Nanobody changes against UPF0102 protein H6739_17120

The target is the bacterial UPF0102 protein H6739_17120: MPSARRRAAYRAGLDAEERVAEHLEAAGWRIIARRWRGGRGELDLIARDGSRLRFVEVKLRQPGDPVGLECVSGHKLRRLRSAAEAFLMGYDGPLREACLMVALVEPGPDGVAIHLLDDPD

The starting nanobody, numbered sequentially along the chain: QVQLQESGGGLVQAGGSLRLSCAASGSIVSIATITWYRQAPGKQREWVATMLTNGNTSYASSVEGRFTLSRDNAKNTVYLQMNSLKPEDTAVYYCNLLRRSDEYWGQGTQVTVSS

Computed backbone of the complex, before any changes:
């Protein structure tokens, strides 16, 4: 059986993803998929705003973690890009722009703070 | 203009099954991204499942293993098979088809799961 600490970490990750989904929807994005598996990776959320897509990795910030895009390893980024490419192969909706996004979740006294970081190409 | 007609909702006891249908008036189901959403009273609309044109399908964690999204291209109809229903699944369910810049919505079908 997983330890109580492992179970708490798993639930914290699930809560973080839901909070990011709510945050994106409040900002005008529509969630069109979650936990989408393809290529050699998995995307936590996929969001659409008109002809724009975001492939979202939710990252729970821990002490000492980087605050920029370097918080996601190059290996992880390659897996995320592979999954995004696989999604796009089957997507026939409007598309003018698509990029990866890291949603950095920081727990705080009044809930969580969410920082959205687009991959700059 | 393509029109969507949802059907198959209703009242069912917990543990039961329903199959929702979304019939399109034109030949679009095989070439569109298919998404189901649901909305319970007082809550935001929630993503349920998506099928891409190549058949790749994903589900919300709350329904994975219980719901199955499928399509019948000859009948131009999308299905959402819902098994092991829970009271938390009570909502109006909406079918969405997206083809290029064209987006189509059904008017919704009510699903009510009693305990």
């Amino acid at each position: 059986m997983p330890s109580a600490r492992r179970r708490a970490a798993y639930r914290a990750g699930l809560d973080a993803e839901e909070r990011v989904a709510e945050h994106l929807e409040a900002a005008g994005w529509r969630i069109i998929a979650r936990r989408w598996r393809g290529g050699r990776g998995e995307l936590d959320l996929i969001a659409r705003d008109g002809s724009r897509l975001r492939f979202v990795e939710v990252k729970l910030r821990q002490p000492g973690d980087p605050v920029g895009l370097e918080c996601v390893s190059g290996h992880k980024l390659r897996r995320l890009r592979s999954a995004a490419e696989a999604f796009l192969m089957g997507y026939d909706g409007p598309l003018r722009e698509a990029c990866l996004m890291v949603a950095l979740v920081e727990p705080g006294p009044d809930g969580v703070a969410i920082h959205l970081l687009d991959d700059p190409d | 203009q393509v029109q969507l007609q949802e059907s198959g909702g209703g009242l069912v006891q917990a543990g039961g099954s329903l199959r929702l249908s979304c019939a399109a008036s034109g030949s679009i189901v095989s070439i569109a991204t298919i998404t189901w959403y649901r909305q319970a009273p007082g809550k935001q609309r929630e993503w349920v499942a998506t099928m891409l044109t190549n058949g790749n399908t994903s589900y919300a964690s709350s329904v994975e293993g219980r719901f199955t999204l499928s399509r019948d291209n000859a009948k131009n109809t999308v299905y959402l098979q819902m098994n092991s229903l829970k009271p938390e699944d009570t909502a109006v369910y909406y079918c969405n088809l997206l083809r290029r810049s064209d987006e189509y919505w059904g008017q919704g079908t009510q699903v009510t799961v009693s305990s």

Every structure and binding outcome here is a prediction, with nothing measured.

The first candidate is p.Leu98Met in CDR3, where leucine rests against target Arg48, Tyr91, Gly93 and Pro94. It scores above the starting design and becomes the reference. Methionine keeps Arg48 and Pro94, while binder Thr33 gains contact with target Tyr91 and binder Ser58 hydrogen-bonds to the target's Arg34 backbone. The flexible, unbranched side chain may let neighboring surfaces settle closer.

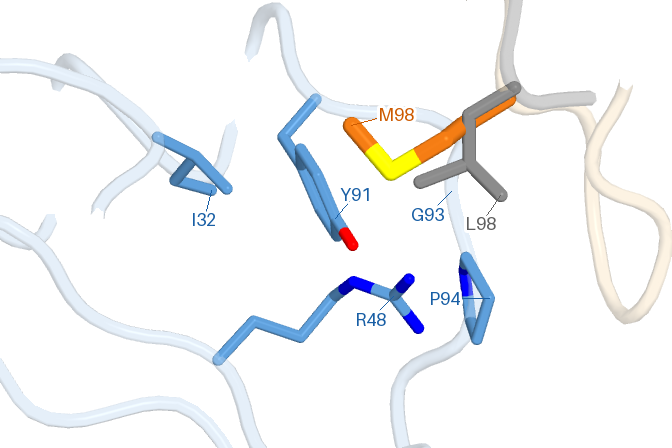
The p.Leu98Met site with target Arg48, Tyr91 and Pro94, old side chain in gray, new in orange and target residues in blue. The close-ups each come from a single predicted structure, whose polar contacts are dashed; the text follows the consensus of the predictions, so the two can differ.

Next, p.Leu52Lys and p.Asn54Tyr come together in CDR2. Leu52 sits against target Trp36, Phe87 and Gly90, and Asn54 grazes target Met89 and Gly90. Predicted binding is greatly reduced, with no reliable complex, so the reference stays. A charge on that aromatic patch could be costly, but the tyrosine could also be responsible.

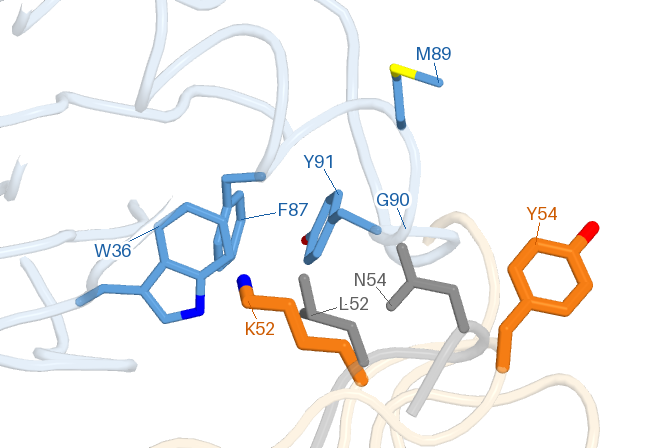
Changes p.Leu52Lys and p.Asn54Tyr laid onto the reference pose near target Trp36, Phe87, Met89 and Gly90.

Another candidate combines p.Tyr59Phe in CDR2 with p.Arg99Pro in CDR3. Tyr59 has no consistent target contact, whereas Arg99 lies against target Asp92 and forms a salt bridge with it. The pair ranks lower and is dropped. Proline only brushes Asp92, binder Thr53 picks up contact with that residue, and binder Ser58 leaves target Trp36. Phe59 stays clear of the target, making the lost charge pair the likelier cause.

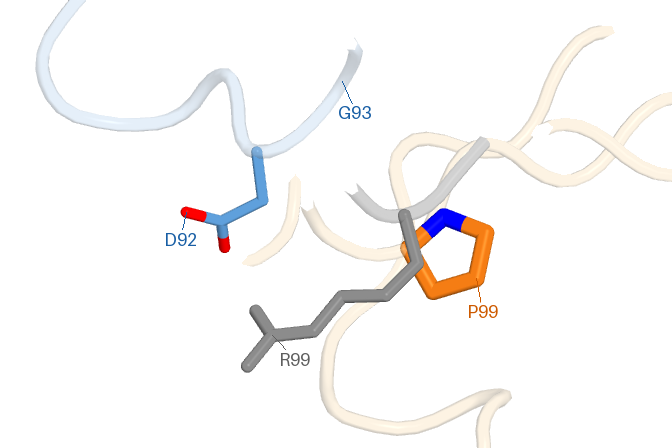
The p.Arg99Pro site beside target Asp92 and Gly93.

With p.Asn54His, the light contact with target Met89 and Gly90 is altered on its own. This is predicted to be strongly deleterious. No dependable binding mode emerges, perhaps because a ring fits poorly beside the end of the target helix.

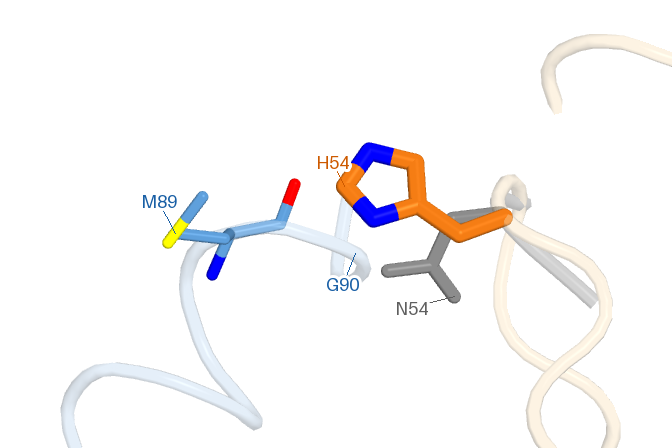
The p.Asn54His site with target Met89 and Gly90.

The same asparagine is replaced in p.Asn54Lys, paired with p.Arg99Tyr at the salt bridge to target Asp92. The candidate scores far below the reference, and its placement is uncertain. Tyrosine cannot supply the positive charge, and lysine is another larger residue at 54, so either could contribute.

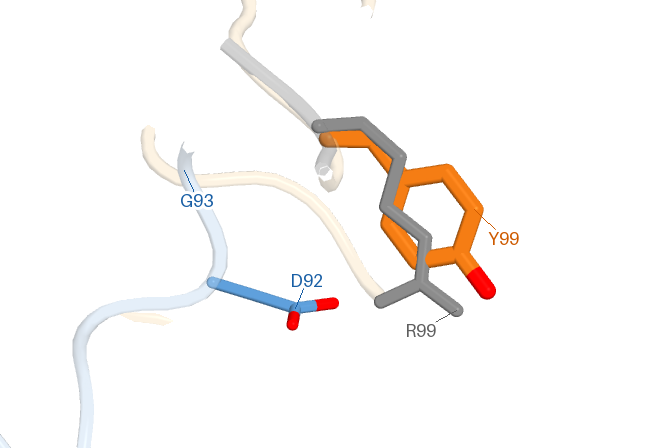
The p.Arg99Tyr site with target Asp92 and Gly93.

At the base of CDR3, p.Asn96Tyr replaces a residue that just reaches target Arg30. The result is expected to be a much weaker binder, without a convincing pose. A bulky ring might crowd the area where binder Tyr37, Glu103 and Trp105 already meet that arginine.

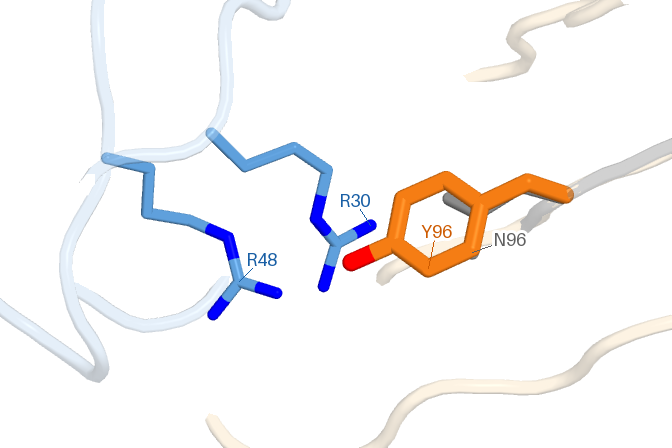
Change p.Asn96Tyr laid onto the reference pose near target Arg30 and Arg48.

Then come p.Thr33Tyr in CDR1 and p.Glu103His in CDR3. Thr33 contacts target Tyr91 and hydrogen-bonds to the Asp92 backbone, while Glu103 forms salt bridges with target Arg30 and Arg48. Together they rank far lower, and the complex cannot be modelled reliably. Added bulk at 33 and lost negative charge at 103 are both plausible reasons.

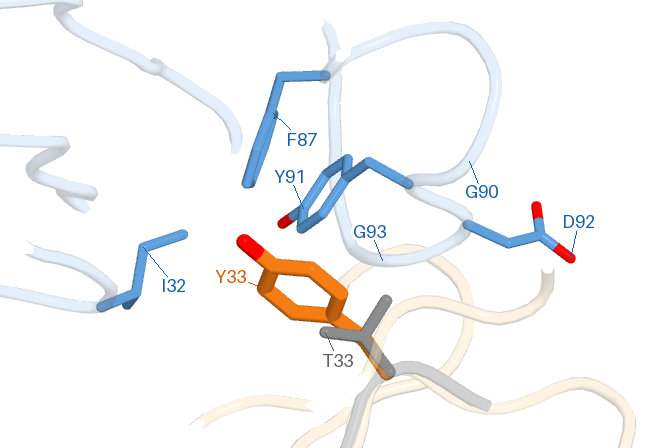
Change p.Thr33Tyr laid onto the reference pose near target Phe87, Tyr91 and Asp92.

In p.Arg100Phe, the outgoing CDR3 residue makes a backbone-to-backbone hydrogen bond with target Asp92. Predicted binding is sharply reduced, and no clear pose remains. Phenylalanine could in principle make the same bond, so that contact alone does not explain the loss.

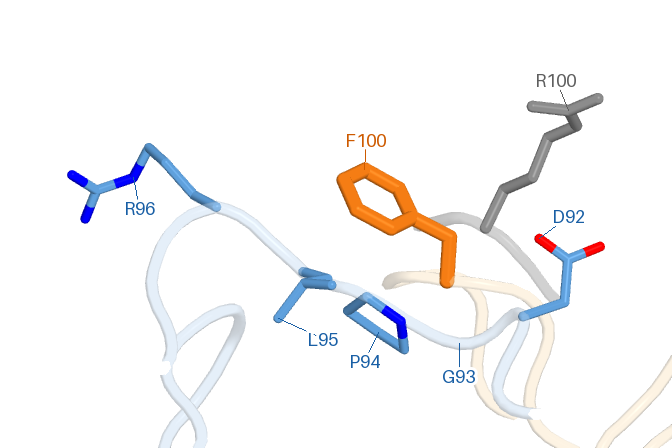
Change p.Arg100Phe laid onto the reference pose along target Asp92 to Arg96.

One residue along, p.Ser101Gly removes a side chain from a position that skims target Pro94. This too scores far below the reference, with no settled pose. So little contact is at stake that extra CDR3 flexibility seems the better explanation.

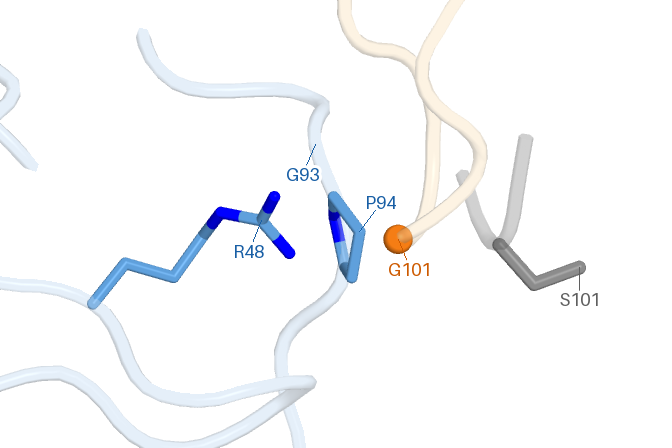
Change p.Ser101Gly laid onto the reference pose near target Arg48, Gly93 and Pro94.

Back at the backbone bond with target Asp92, the next change is p.Arg100Trp. It is predicted to be highly deleterious and yields no trustworthy complex. Two aromatic replacements now suggest that this position prefers a flexible, charged side chain.

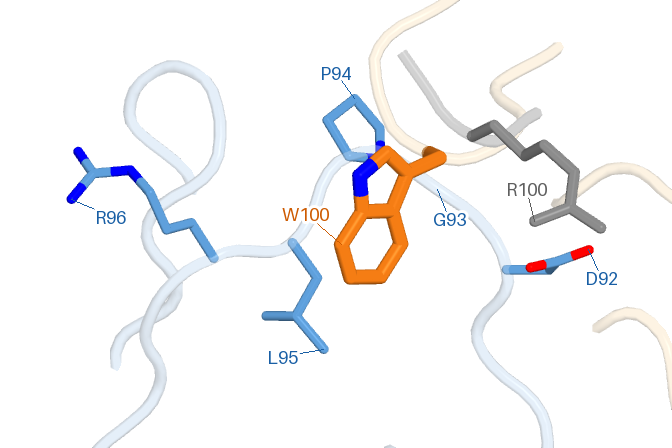
Change p.Arg100Trp laid onto the reference pose along target Asp92 to Arg96.

In CDR2, p.Thr50Met replaces a threonine that hydrogen-bonds to the backbone of target Ile32. The candidate ranks much lower and finds no definite position on the target. Methionine lacks the hydroxyl and probably needs more room than this strand leaves.

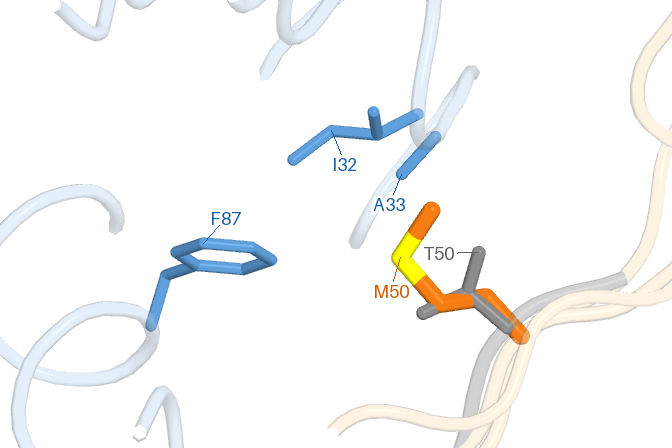
Change p.Thr50Met laid onto the reference pose near target Ile32, Ala33 and Phe87.

The change p.Leu52Ile reshapes the side chain lying against target Trp36, Phe87 and Gly90. Predicted binding is improved, and this becomes the reference, with Met98 retained. Isoleucine keeps those partners, binder Thr53 now nestles against target Gly90, and binder Asn56 hydrogen-bonds to the target's Arg37 backbone. Branching closer to the main chain may position CDR2 better while preserving hydrophobic contact.

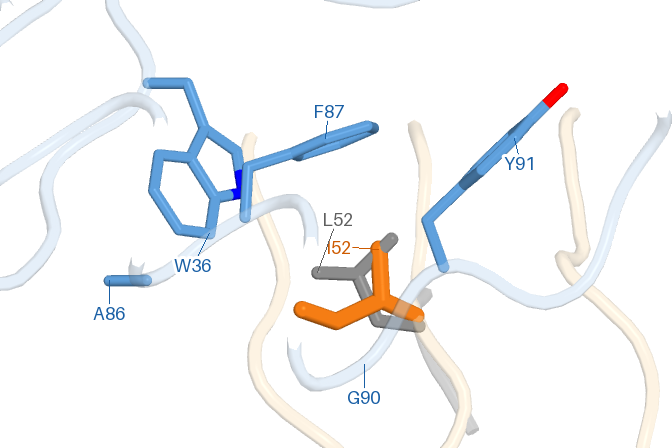
The p.Leu52Ile site with target Trp36, Phe87 and Gly90.

Next, p.Met98Gly strips away the side chain touching target Arg48 and Pro94. A far weaker binder is expected, and no reliable pose is found. Glycine probably leaves a gap that leucine and methionine both fill, and may also loosen the loop.

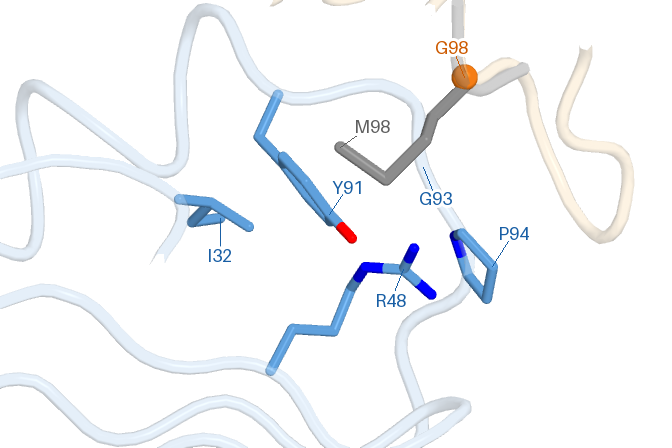
The p.Met98Gly site with target Arg48, Tyr91 and Pro94.

Another pair is p.Thr35Ile in CDR1 and p.Arg100Lys in CDR3. Thr35 hardly reaches target Ile32, and Arg100 holds the backbone bond with target Asp92. The candidate scores above the reference, and both changes are carried forward. Ile35 sits properly against Ile32, while the Lys100 backbone still hydrogen-bonds to Asp92. Fuller hydrophobic contact with the charge preserved is a reasonable explanation, though neither change is tested alone.

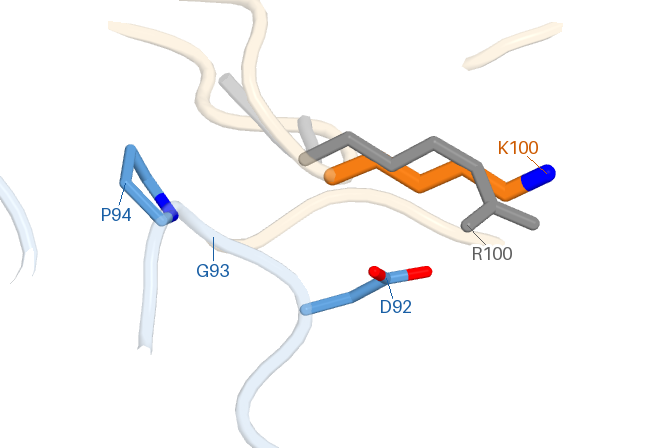
The p.Arg100Lys site with target Asp92, Gly93 and Pro94.

That lysine, bonded through its backbone to target Asp92, is then replaced in p.Lys100Leu. The candidate ranks far lower and has no credible pose. Since leucine fares like the aromatics, the common problem appears to be a hydrophobic side chain replacing a long, positive one.

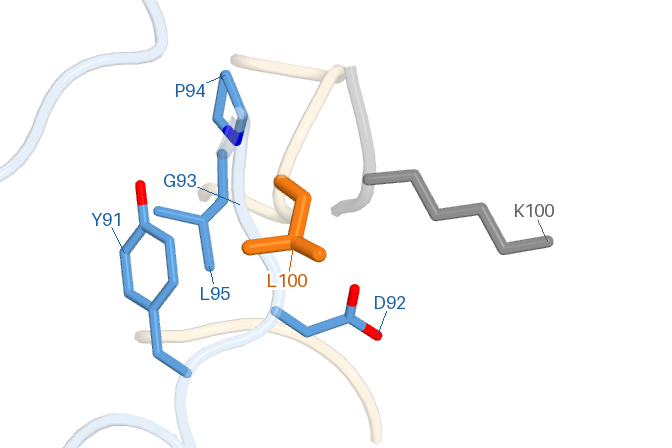
Change p.Lys100Leu laid onto the reference pose along target Tyr91 to Leu95.

The change p.Tyr59Leu revisits a CDR2 residue with no steady target contact. It is predicted to be neutral and is not kept. Leucine also stays off the target, and new hydrogen bonds from binder Tyr37 to target Arg30 and binder Ser58 to the target's Arg34 backbone bring no clear gain. This tolerance supports attributing the earlier p.Tyr59Phe and p.Arg99Pro result to the proline.

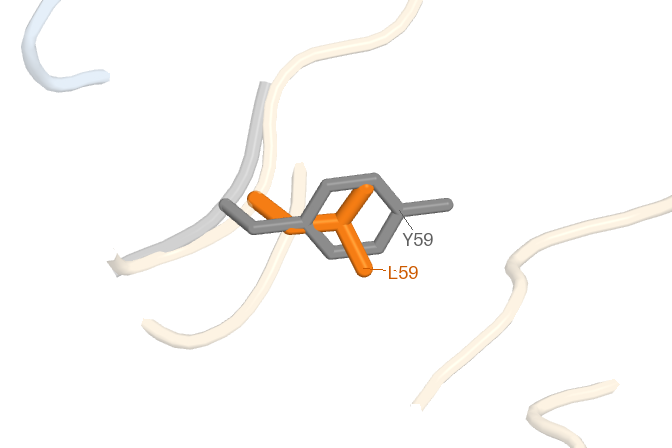
The p.Tyr59Leu site, with no target residue close enough to be drawn.

The best design carries p.Thr35Ile, p.Leu52Ile, p.Leu98Met and p.Arg100Lys, and ranks far above the start with a confidently predicted interface: QVQLQESGGGLVQAGGSLRLSCAASGSIVSIATIIWYRQAPGKQREWVATMITNGNTSYASSVEGRFTLSRDNAKNTVYLQMNSLKPEDTAVYYCNLMRKSDEYWGQGTQVTVSS

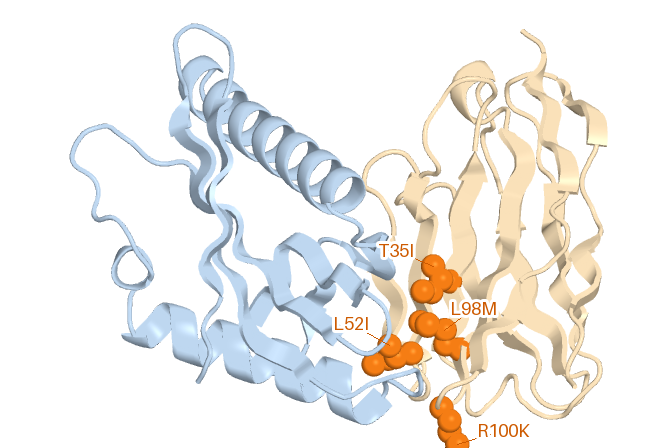
The whole final complex, with the target pale blue, the binder pale orange and changed side chains as orange spheres.

For this target, the predictions favor medium-sized hydrophobic side chains at three binder positions: Ile52 against target Trp36, Phe87 and Gly90, Met98 against target Arg48, Tyr91 and Pro94, and, less certainly, Ile35 against target Ile32. Binder Tyr37, Trp47 and Thr50 hydrogen-bond to the target backbone at Ile31 and Ile32, and binder Trp105 covers target Arg30. Of these four, only Thr50 is varied, and it appears to need a small polar side chain.

The favored designs also keep complementary charges, with binder Arg99 at target Asp92 and binder Glu103 at target Arg30 and Arg48, although both are only changed in pairs. Binder Thr33 and Thr53 add hydrogen bonds to the target backbone at Asp92 and Gly90, respectively, and binder position 100 does best with lysine or arginine.

On the binder, the predictions argue against hydrophobic residues at 100, glycine at 98 or 101, and larger side chains at 50, 54 or 96. Paired changes also cast doubt on tyrosine at 33 and lysine at 52. Light contact is no sign of spare room, since binder Asn54, Asn96 and Ser101 all scarcely meet the target yet prove sensitive in the models.